Shaping a nanobody against a C-type lysozyme inhibitor domain

The binder covers a patch of strands and adjoining loops on a C-type lysozyme inhibitor domain-containing protein from Alphaproteobacteria. All structures and binding outcomes here are computed predictions, not laboratory measurements.

Target: MFTRGLVFLSLALSTPALAATELADQATGAVYVLSDAVDGKVLLTSKADGGTDAYVLSQDTCYATHPIYGVGAWQAVDGGWRVMVQGTQILSFKGPAPLQNPACVPQ

Starting nanobody: QVQLQESGGGLVQAGGSLRLSCKASGITDSINITTWYRQAPGKERELVALITRTGGTYTVDSVKGRFTISRDNVQNTVYLEMNNLKPEDTAVYYCNAFIFKTFADYWGQGTQVTVSS

The predicted pose of the binder on its target:
């Protein structure tokens, strides 16, 4: 009987499940937005301030590249993942990293 | 193909003002960040200011309060308004557009700014 509900498929064009993923930095509560992955890269941008705190995360290099800070690293850690710049943890998030590479871990 | 055209450079006396323009054409994907850089002779290129797709702005401390970055979305143009210019601001100024979707940077040709004492 539900196979005839094709009319609400046009309503499915507005599905809320297409919303971008939001994450909160564990230290500050600042909210960041993750893009979909494109060619093994993800864009992480701050939601506040117009997105000036932005990182391009790269799966193959473990890089987290920032337009101001330069090249840092993303790393999987127990229970979450983090962004490091010049040996300093800048951001920390719960849950799985948005990219998967077993080498992208703390040394 | 994205092309950037800088304009508005020139010779100005210290304390003067200039407004640089970076006009983008051939845009097929959203520009995520537009950045002004400058390079003085014998020095490395340095970031001056940036504006994001959602309107966030950043300006380096050495020009903060003197330089303002802005955007006109109708004309696809990013501006750098430079006030109270100093001789140390003398450089070639370049704009850069970063497009995340294609992981590509595009550069303008540069415009010379010369600030005389």
């Amino acid at each position: 009987m539900f196979t005839r509900g094709l009319v609400f498929l046009s309503l499915a064009l507005s599905t809320p499940a297409l919303a971008a993923t939001e994450l909160a930095d564990q230290a500050t509560g600042a909210v960041y937005v993750l893009s979909d992955a494109v060619d093994g890269k993800v864009l992480l941008t701050s939601k506040a301030d117009g997105g000036t705190d932005a990182y391009v995360l790269s799966q193959d290099t473990c890089y987290a590249t920032h337009p101001i800070y330069g090249v840092g690293a993303w790393q999987a850690v127990d229970g979450g993942w983090r962004v490091m710049v010049q040996g300093t943890q800048i951001l920390s998030f719960k849950g799985p990293a948005p990219l998967q590479n077993p080498a992208c871990v703390p040394q | 193909q994205v092309q950037l055209q800088e304009s508005g450079g020139g010779l100005v006396q210290a304390g003067g003002s200039l407004r640089l323009s970076c006009k983008a054409s051939g845009i097929t994907d959203s520009i995520n960040i537009t950045t002004w850089y400058r390079q003085a002779p014998g020095k490395e290129r340095e970031l001056v200011a940036l504006i994001t797709r959602t309107g966030g702005t950043y300006t380096v401390d050495s020009v903060k309060g003197r330089f303002t970055i802005s955007r006109d979305n109708v004309q696809n143009t990013v501006y750098l308004e430079m006030n109270n210019l100093k001789p140390e601001d003398t450089a070639v100024y370049y704009c850069n557009a970063f497009i995340f979707k294609t992981f590509a940077d595009y550069w303008g040709q540069g415009t010379q700014v010369t600030v005389s004492s």

Numbering is sequential along each chain. Replacements are always in the binder, and each mutant is made from and compared with the incumbent, the best design so far.

Problem. Binder Asn32 in CDR1 grazes target Leu43, while Tyr58 in CDR2 rests on target Ile68. Do N32K and Y58F make a better binder?

Solution. No, a far poorer one is predicted, with no reliable pose. Either the added charge or the missing hydroxyl could be responsible.

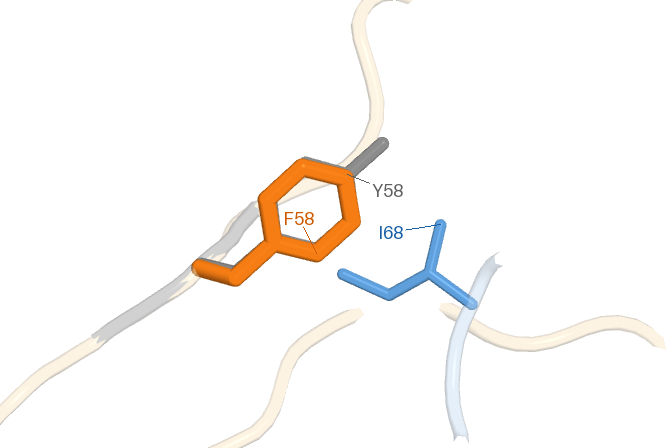
Y58F overlaid on the earlier pose near Ile68, with the old side chain gray, the new orange and target residues blue. These views use one predicted model apiece and draw its polar contacts as dashes; the discussion ignores those that don't recur across predictions.

Problem. In CDR2, Thr54 hydrogen-bonds to the backbone of target Gly50, and Tyr58 touches target Ile68. Do T54R and Y58H help the binder stick?

Solution. Yes, predicted binding improves, and this mutant becomes the incumbent. Arg54 packs against target Gly50 and hydrogen-bonds to target Thr45 and the backbone of Ser46 and Lys47; His58 keeps the Ile68 contact. Arginine's reach and hydrogen-bond donors probably suit this loop, though neither replacement is tested alone.

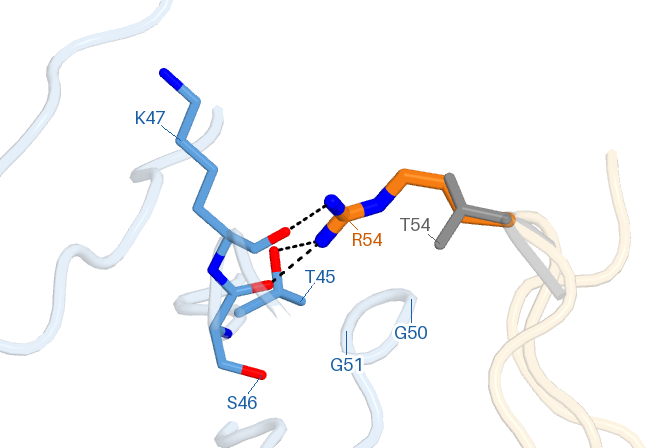
T54R beside target Thr45, Ser46, Lys47 and Gly50.

Problem. Binder Thr52 in CDR2 bonds to the target's Gly50 backbone and touches the target's own Thr52; Arg54 grips the same loop. Will T52F with R54T gain or lose affinity?

Solution. It is expected to lose heavily, and no dependable pose emerges. Phenylalanine cannot hydrogen-bond like threonine, and threonine lacks arginine's reach, so both may loosen the loop contact.

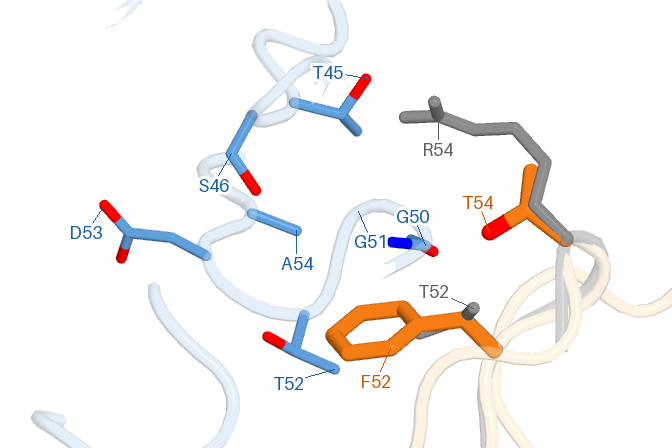
T52F and R54T overlaid on the earlier pose near target Thr45, Ser46, Gly50 and Thr52.

Problem. Phe103 in CDR3 lies against target Lys41 and Val56. What does F103W do to the interaction?

Solution. It loosens it greatly in the prediction. Trp103 touches the same residues, so contacts do not explain the drop; the larger ring may fit awkwardly.

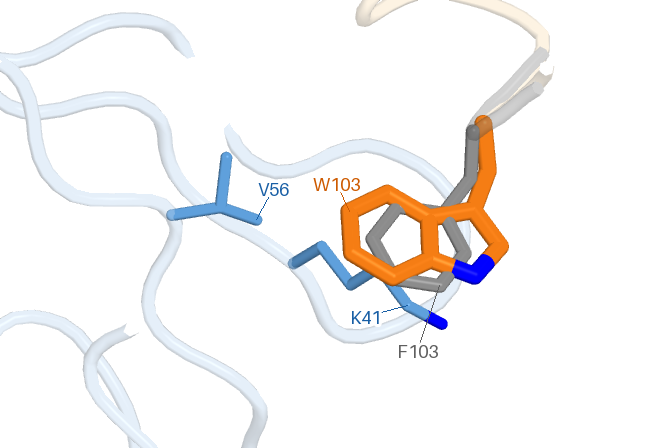
F103W beside target Lys41 and Val56.

Problem. Leu50 in CDR2 covers target Pro67 and Ile68, while Phe100 in CDR3 spans target Val38, Lys41, Val42, Leu43 and Val56. Is binding worse or better with L50I and F100I?

Solution. Far worse, as modelled, without a credible pose. Both positions stay hydrophobic, suggesting that shape matters at one or both.

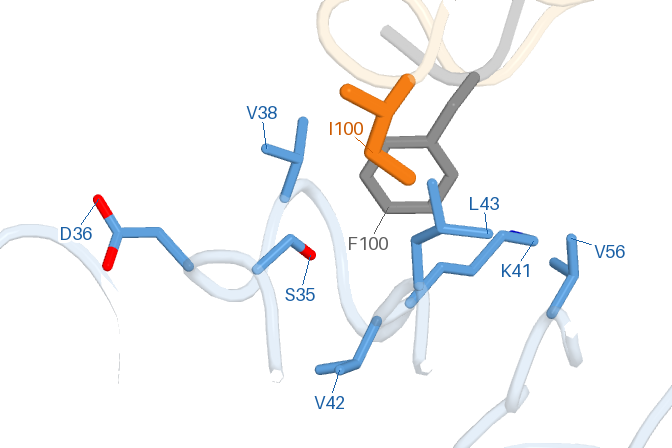
F100I among target Val38, Lys41, Val42, Leu43 and Val56.

Problem. Binder Thr52 bonds to the target's Gly50 backbone, and Phe103 meets target Lys41 and Val56. Do T52V and F103L make a better binder?

Solution. No, the prediction is far poorer. Binder Val52 touches target Gly51 and Thr52 but has no hydroxyl for the hydrogen bond, while Leu103 trades target Val56 for Val38. Either loss could matter.

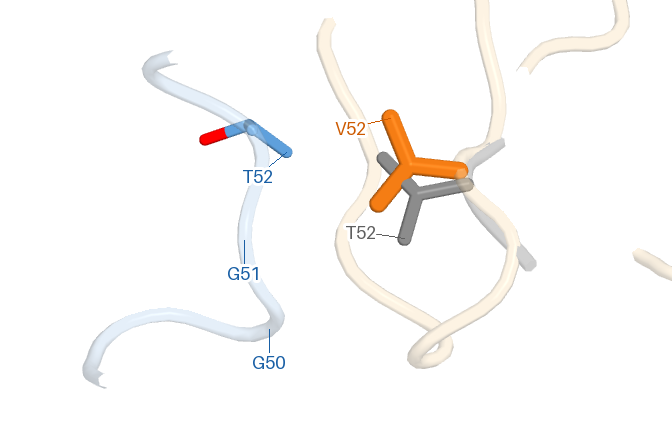
T52V beside target Gly50, Gly51 and Thr52.

Problem. Binder Phe103 rests on target Lys41 and Val56. Does F103Y help the binder stick?

Solution. Yes, computed binding improves, and Tyr103 joins Arg54 and His58 in the incumbent. Its contacts are unchanged and leave the gain unexplained. Tyrosine may preserve the ring's fit while offering a polar tip to water.

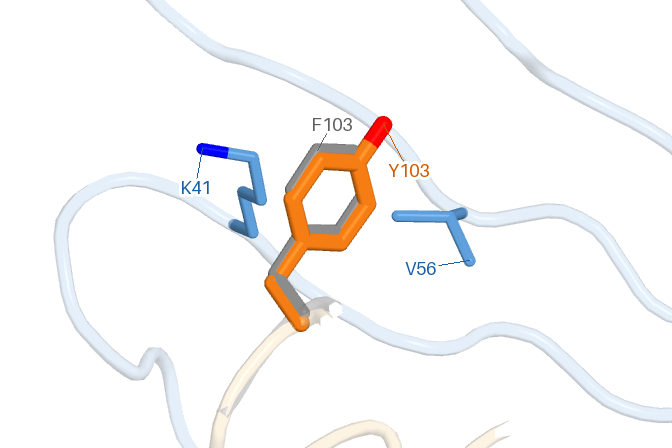
F103Y beside target Lys41 and Val56.

Problem. Binder Thr52 bonds to target Gly50, and Phe98 in CDR3 packs against target Val56. Will T52I with F98R gain or lose affinity?

Solution. A large loss is predicted, with no trustworthy pose. The pair removes a hydroxyl and puts a charge by a hydrophobic residue, both plausible costs.

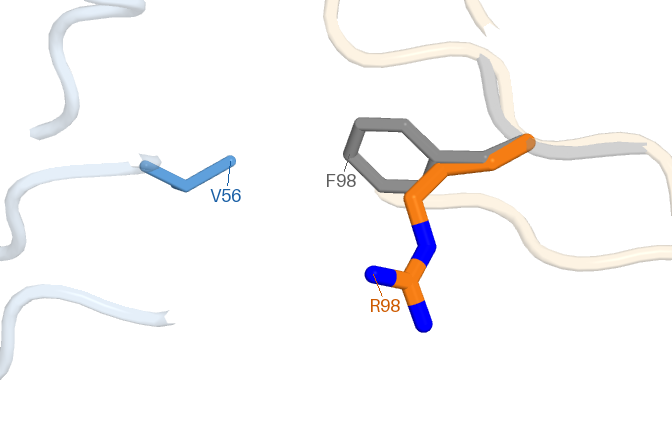
F98R overlaid on the earlier pose near target Val56.

Problem. Starting from those same contacts, binder Thr52 with target Gly50 and Phe98 with target Val56, what do T52I and F98W do?

Solution. They greatly loosen the modelled interaction, again leaving the pose uncertain. Keeping position 98 aromatic brings no rescue. The shared T52I is a suspect, but tryptophan may also be too bulky.

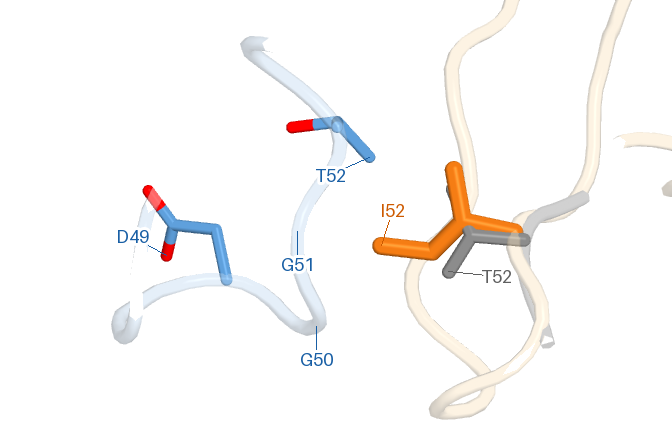
T52I overlaid on the earlier pose near target Gly50, Gly51 and Thr52.

Problem. Binder Arg54 bonds to target Thr45, Ser46 and Lys47, and His58 touches target Ile68. Is binding worse or better with R54T and H58Y?

Solution. Far worse in the prediction, with no reliable pose. This supports the earlier paired gain, perhaps through arginine's hydrogen bonds. The starting design does dock with Thr54 and Tyr58, however, so lost contacts are an incomplete explanation.

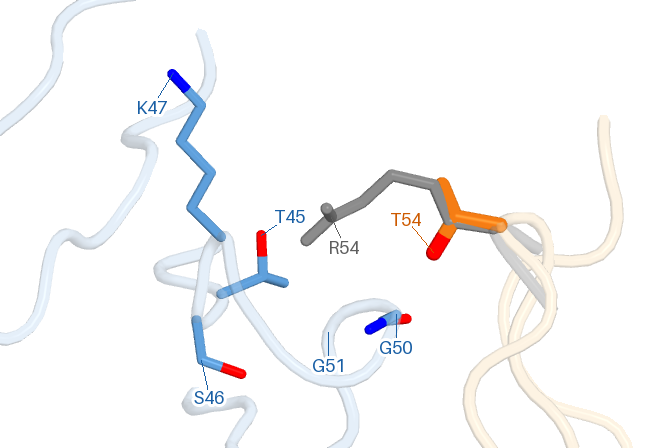
R54T overlaid on the earlier pose near target Thr45, Ser46, Lys47 and Gly50.

Problem. Binder Phe100 spreads over target Val38, Lys41, Val42, Leu43 and Val56. Does F100M make a better binder?

Solution. No, a poorer one is predicted. Met100 keeps Lys41, Val42 and Leu43 but misses Val38 and Val56. Elsewhere, binder Asn32 settles on target Leu43 and Ile33 leaves target Pro67. A slender chain apparently covers this patch less well than a flat ring.

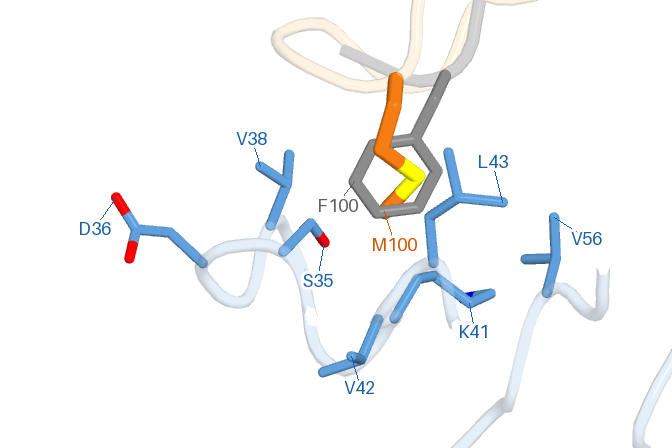
F100M among target Val38, Lys41, Val42, Leu43 and Val56.

Problem. Binder Leu50 contacts target Pro67 and Ile68, and Phe98 contacts target Val56. Do L50N and F98V help the binder stick?

Solution. No, predicted binding becomes far worse, and no convincing pose appears. Polar asparagine and small valine probably each give up hydrophobic packing.

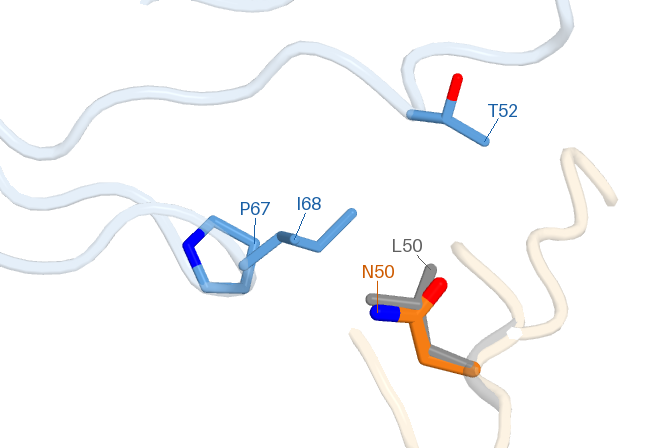
L50N overlaid on the earlier pose near target Pro67 and Ile68.

Problem. Ile33 in CDR1 touches target Pro67, while Gly55 in CDR2 only brushes target Gly50. Will I33F with G55L gain or lose affinity?

Solution. It is expected to gain, and both replacements enter the incumbent. Phe33 reaches target Leu43 and Ala54 as well as Pro67, although binder Leu50 loses target Ile68. Leu55 makes no lasting target contact, so the ring's wider hydrophobic coverage is the likelier cause, though it is not isolated.

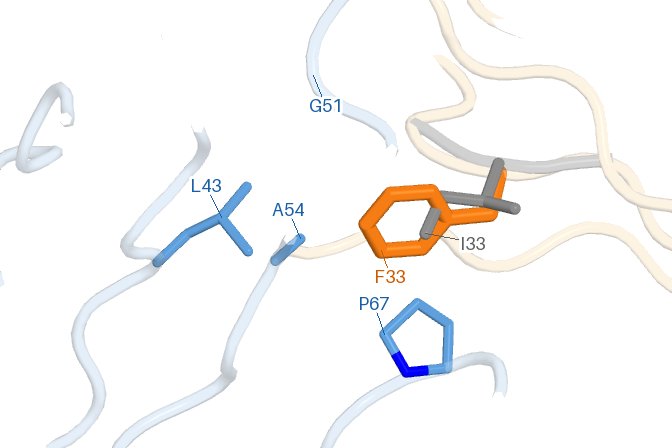
I33F among target Leu43, Ala54 and Pro67.

Problem. Gly56 in CDR2 skims target Asp49, Gly50 and Thr52, and Tyr103 rests on target Lys41 and Val56. What do G56S and Y103F do?

Solution. They sharply loosen the predicted interaction, leaving no dependable pose. Earlier designs dock with Phe103, so serine may crowd the loop, with the loss of tyrosine possibly adding to the cost.

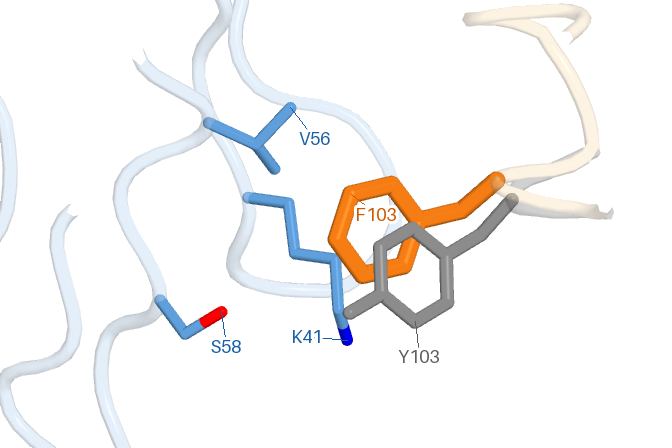
Y103F overlaid on the earlier pose near target Lys41, Val56 and Ser58.

Problem. Binder Tyr103 packs against target Lys41 and Val56. Is binding worse or better with Y103R?

Solution. Worse, as computed. Arg103 forms a salt bridge with target Asp39 and touches Val38 and Lys41, but leaves Val56. The charge pair seemingly fails to repay the lost ring packing.

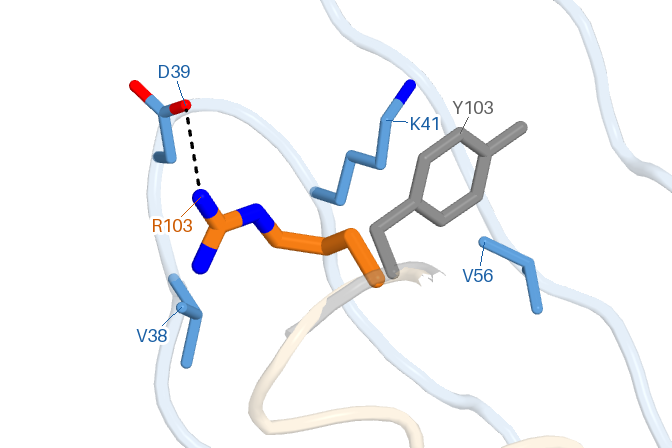
Y103R among target Val38, Asp39, Lys41 and Val56.

Problem. Binder Phe100 covers target Val38, Lys41, Val42, Leu43 and Val56, while its CDR3 neighbor Lys101 grazes Val38. Do F100H and K101I make a better binder?

Solution. No, a far poorer one is predicted. His100 hydrogen-bonds to target Ser35 but keeps only Leu43 of the old patch, and Ile101 still merely grazes Val38. Lost hydrophobic coverage is the likely cause, though the replacements are not separated.

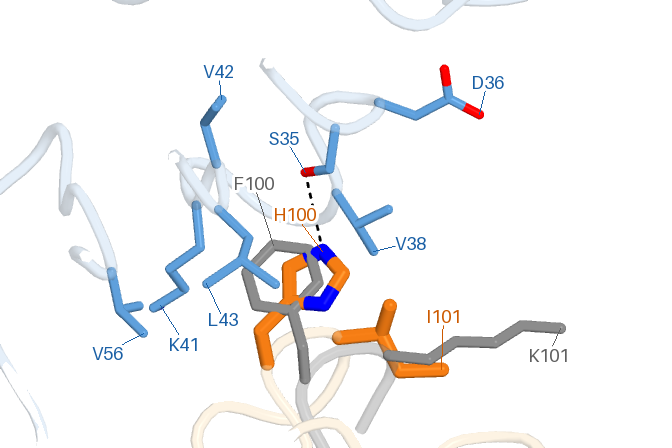
F100H and K101I near target Ser35, Val38, Lys41, Leu43 and Val56.

The best design carries I33F, T54R, G55L, Y58H and F103Y. It is predicted to bind far better than the start, with a confidently modelled interface.

Final nanobody: QVQLQESGGGLVQAGGSLRLSCKASGITDSINFTTWYRQAPGKERELVALITRRLGTHTVDSVKGRFTISRDNVQNTVYLEMNNLKPEDTAVYYCNAFIFKTYADYWGQGTQVTVSS

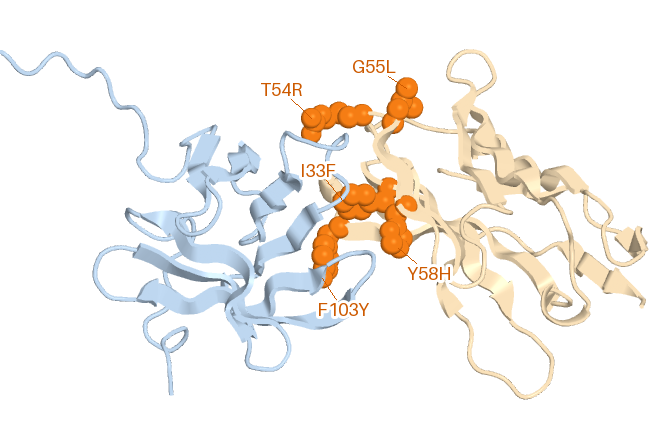
The final complex, with the target pale blue, the binder pale orange and side chains that differ from the start as orange spheres.

The predictions favor aromatic cover for the target's strands: binder Phe100 across Val38, Lys41, Val42, Leu43 and Val56, Phe98 on Val56, and Tyr103 on Lys41 and Val56. Binder Phe33 links target Leu43 and Ala54 to Pro67. Binder Leu50 also covers Pro67, while His58 and framework Leu47 meet target Ile68. Along the target loop from Ser46 to Gly50, the predictions favor hydrogen bonds to backbone, from a small hydroxyl side chain at binder 52 and a long arginine at 54.

They disfavor methionine at binder 100, tryptophan or arginine at 103, and trading ring packing for a polar contact. Replacing binder Leu50, Thr52, Gly56 or Phe98 also looks risky, although that evidence comes only from paired replacements.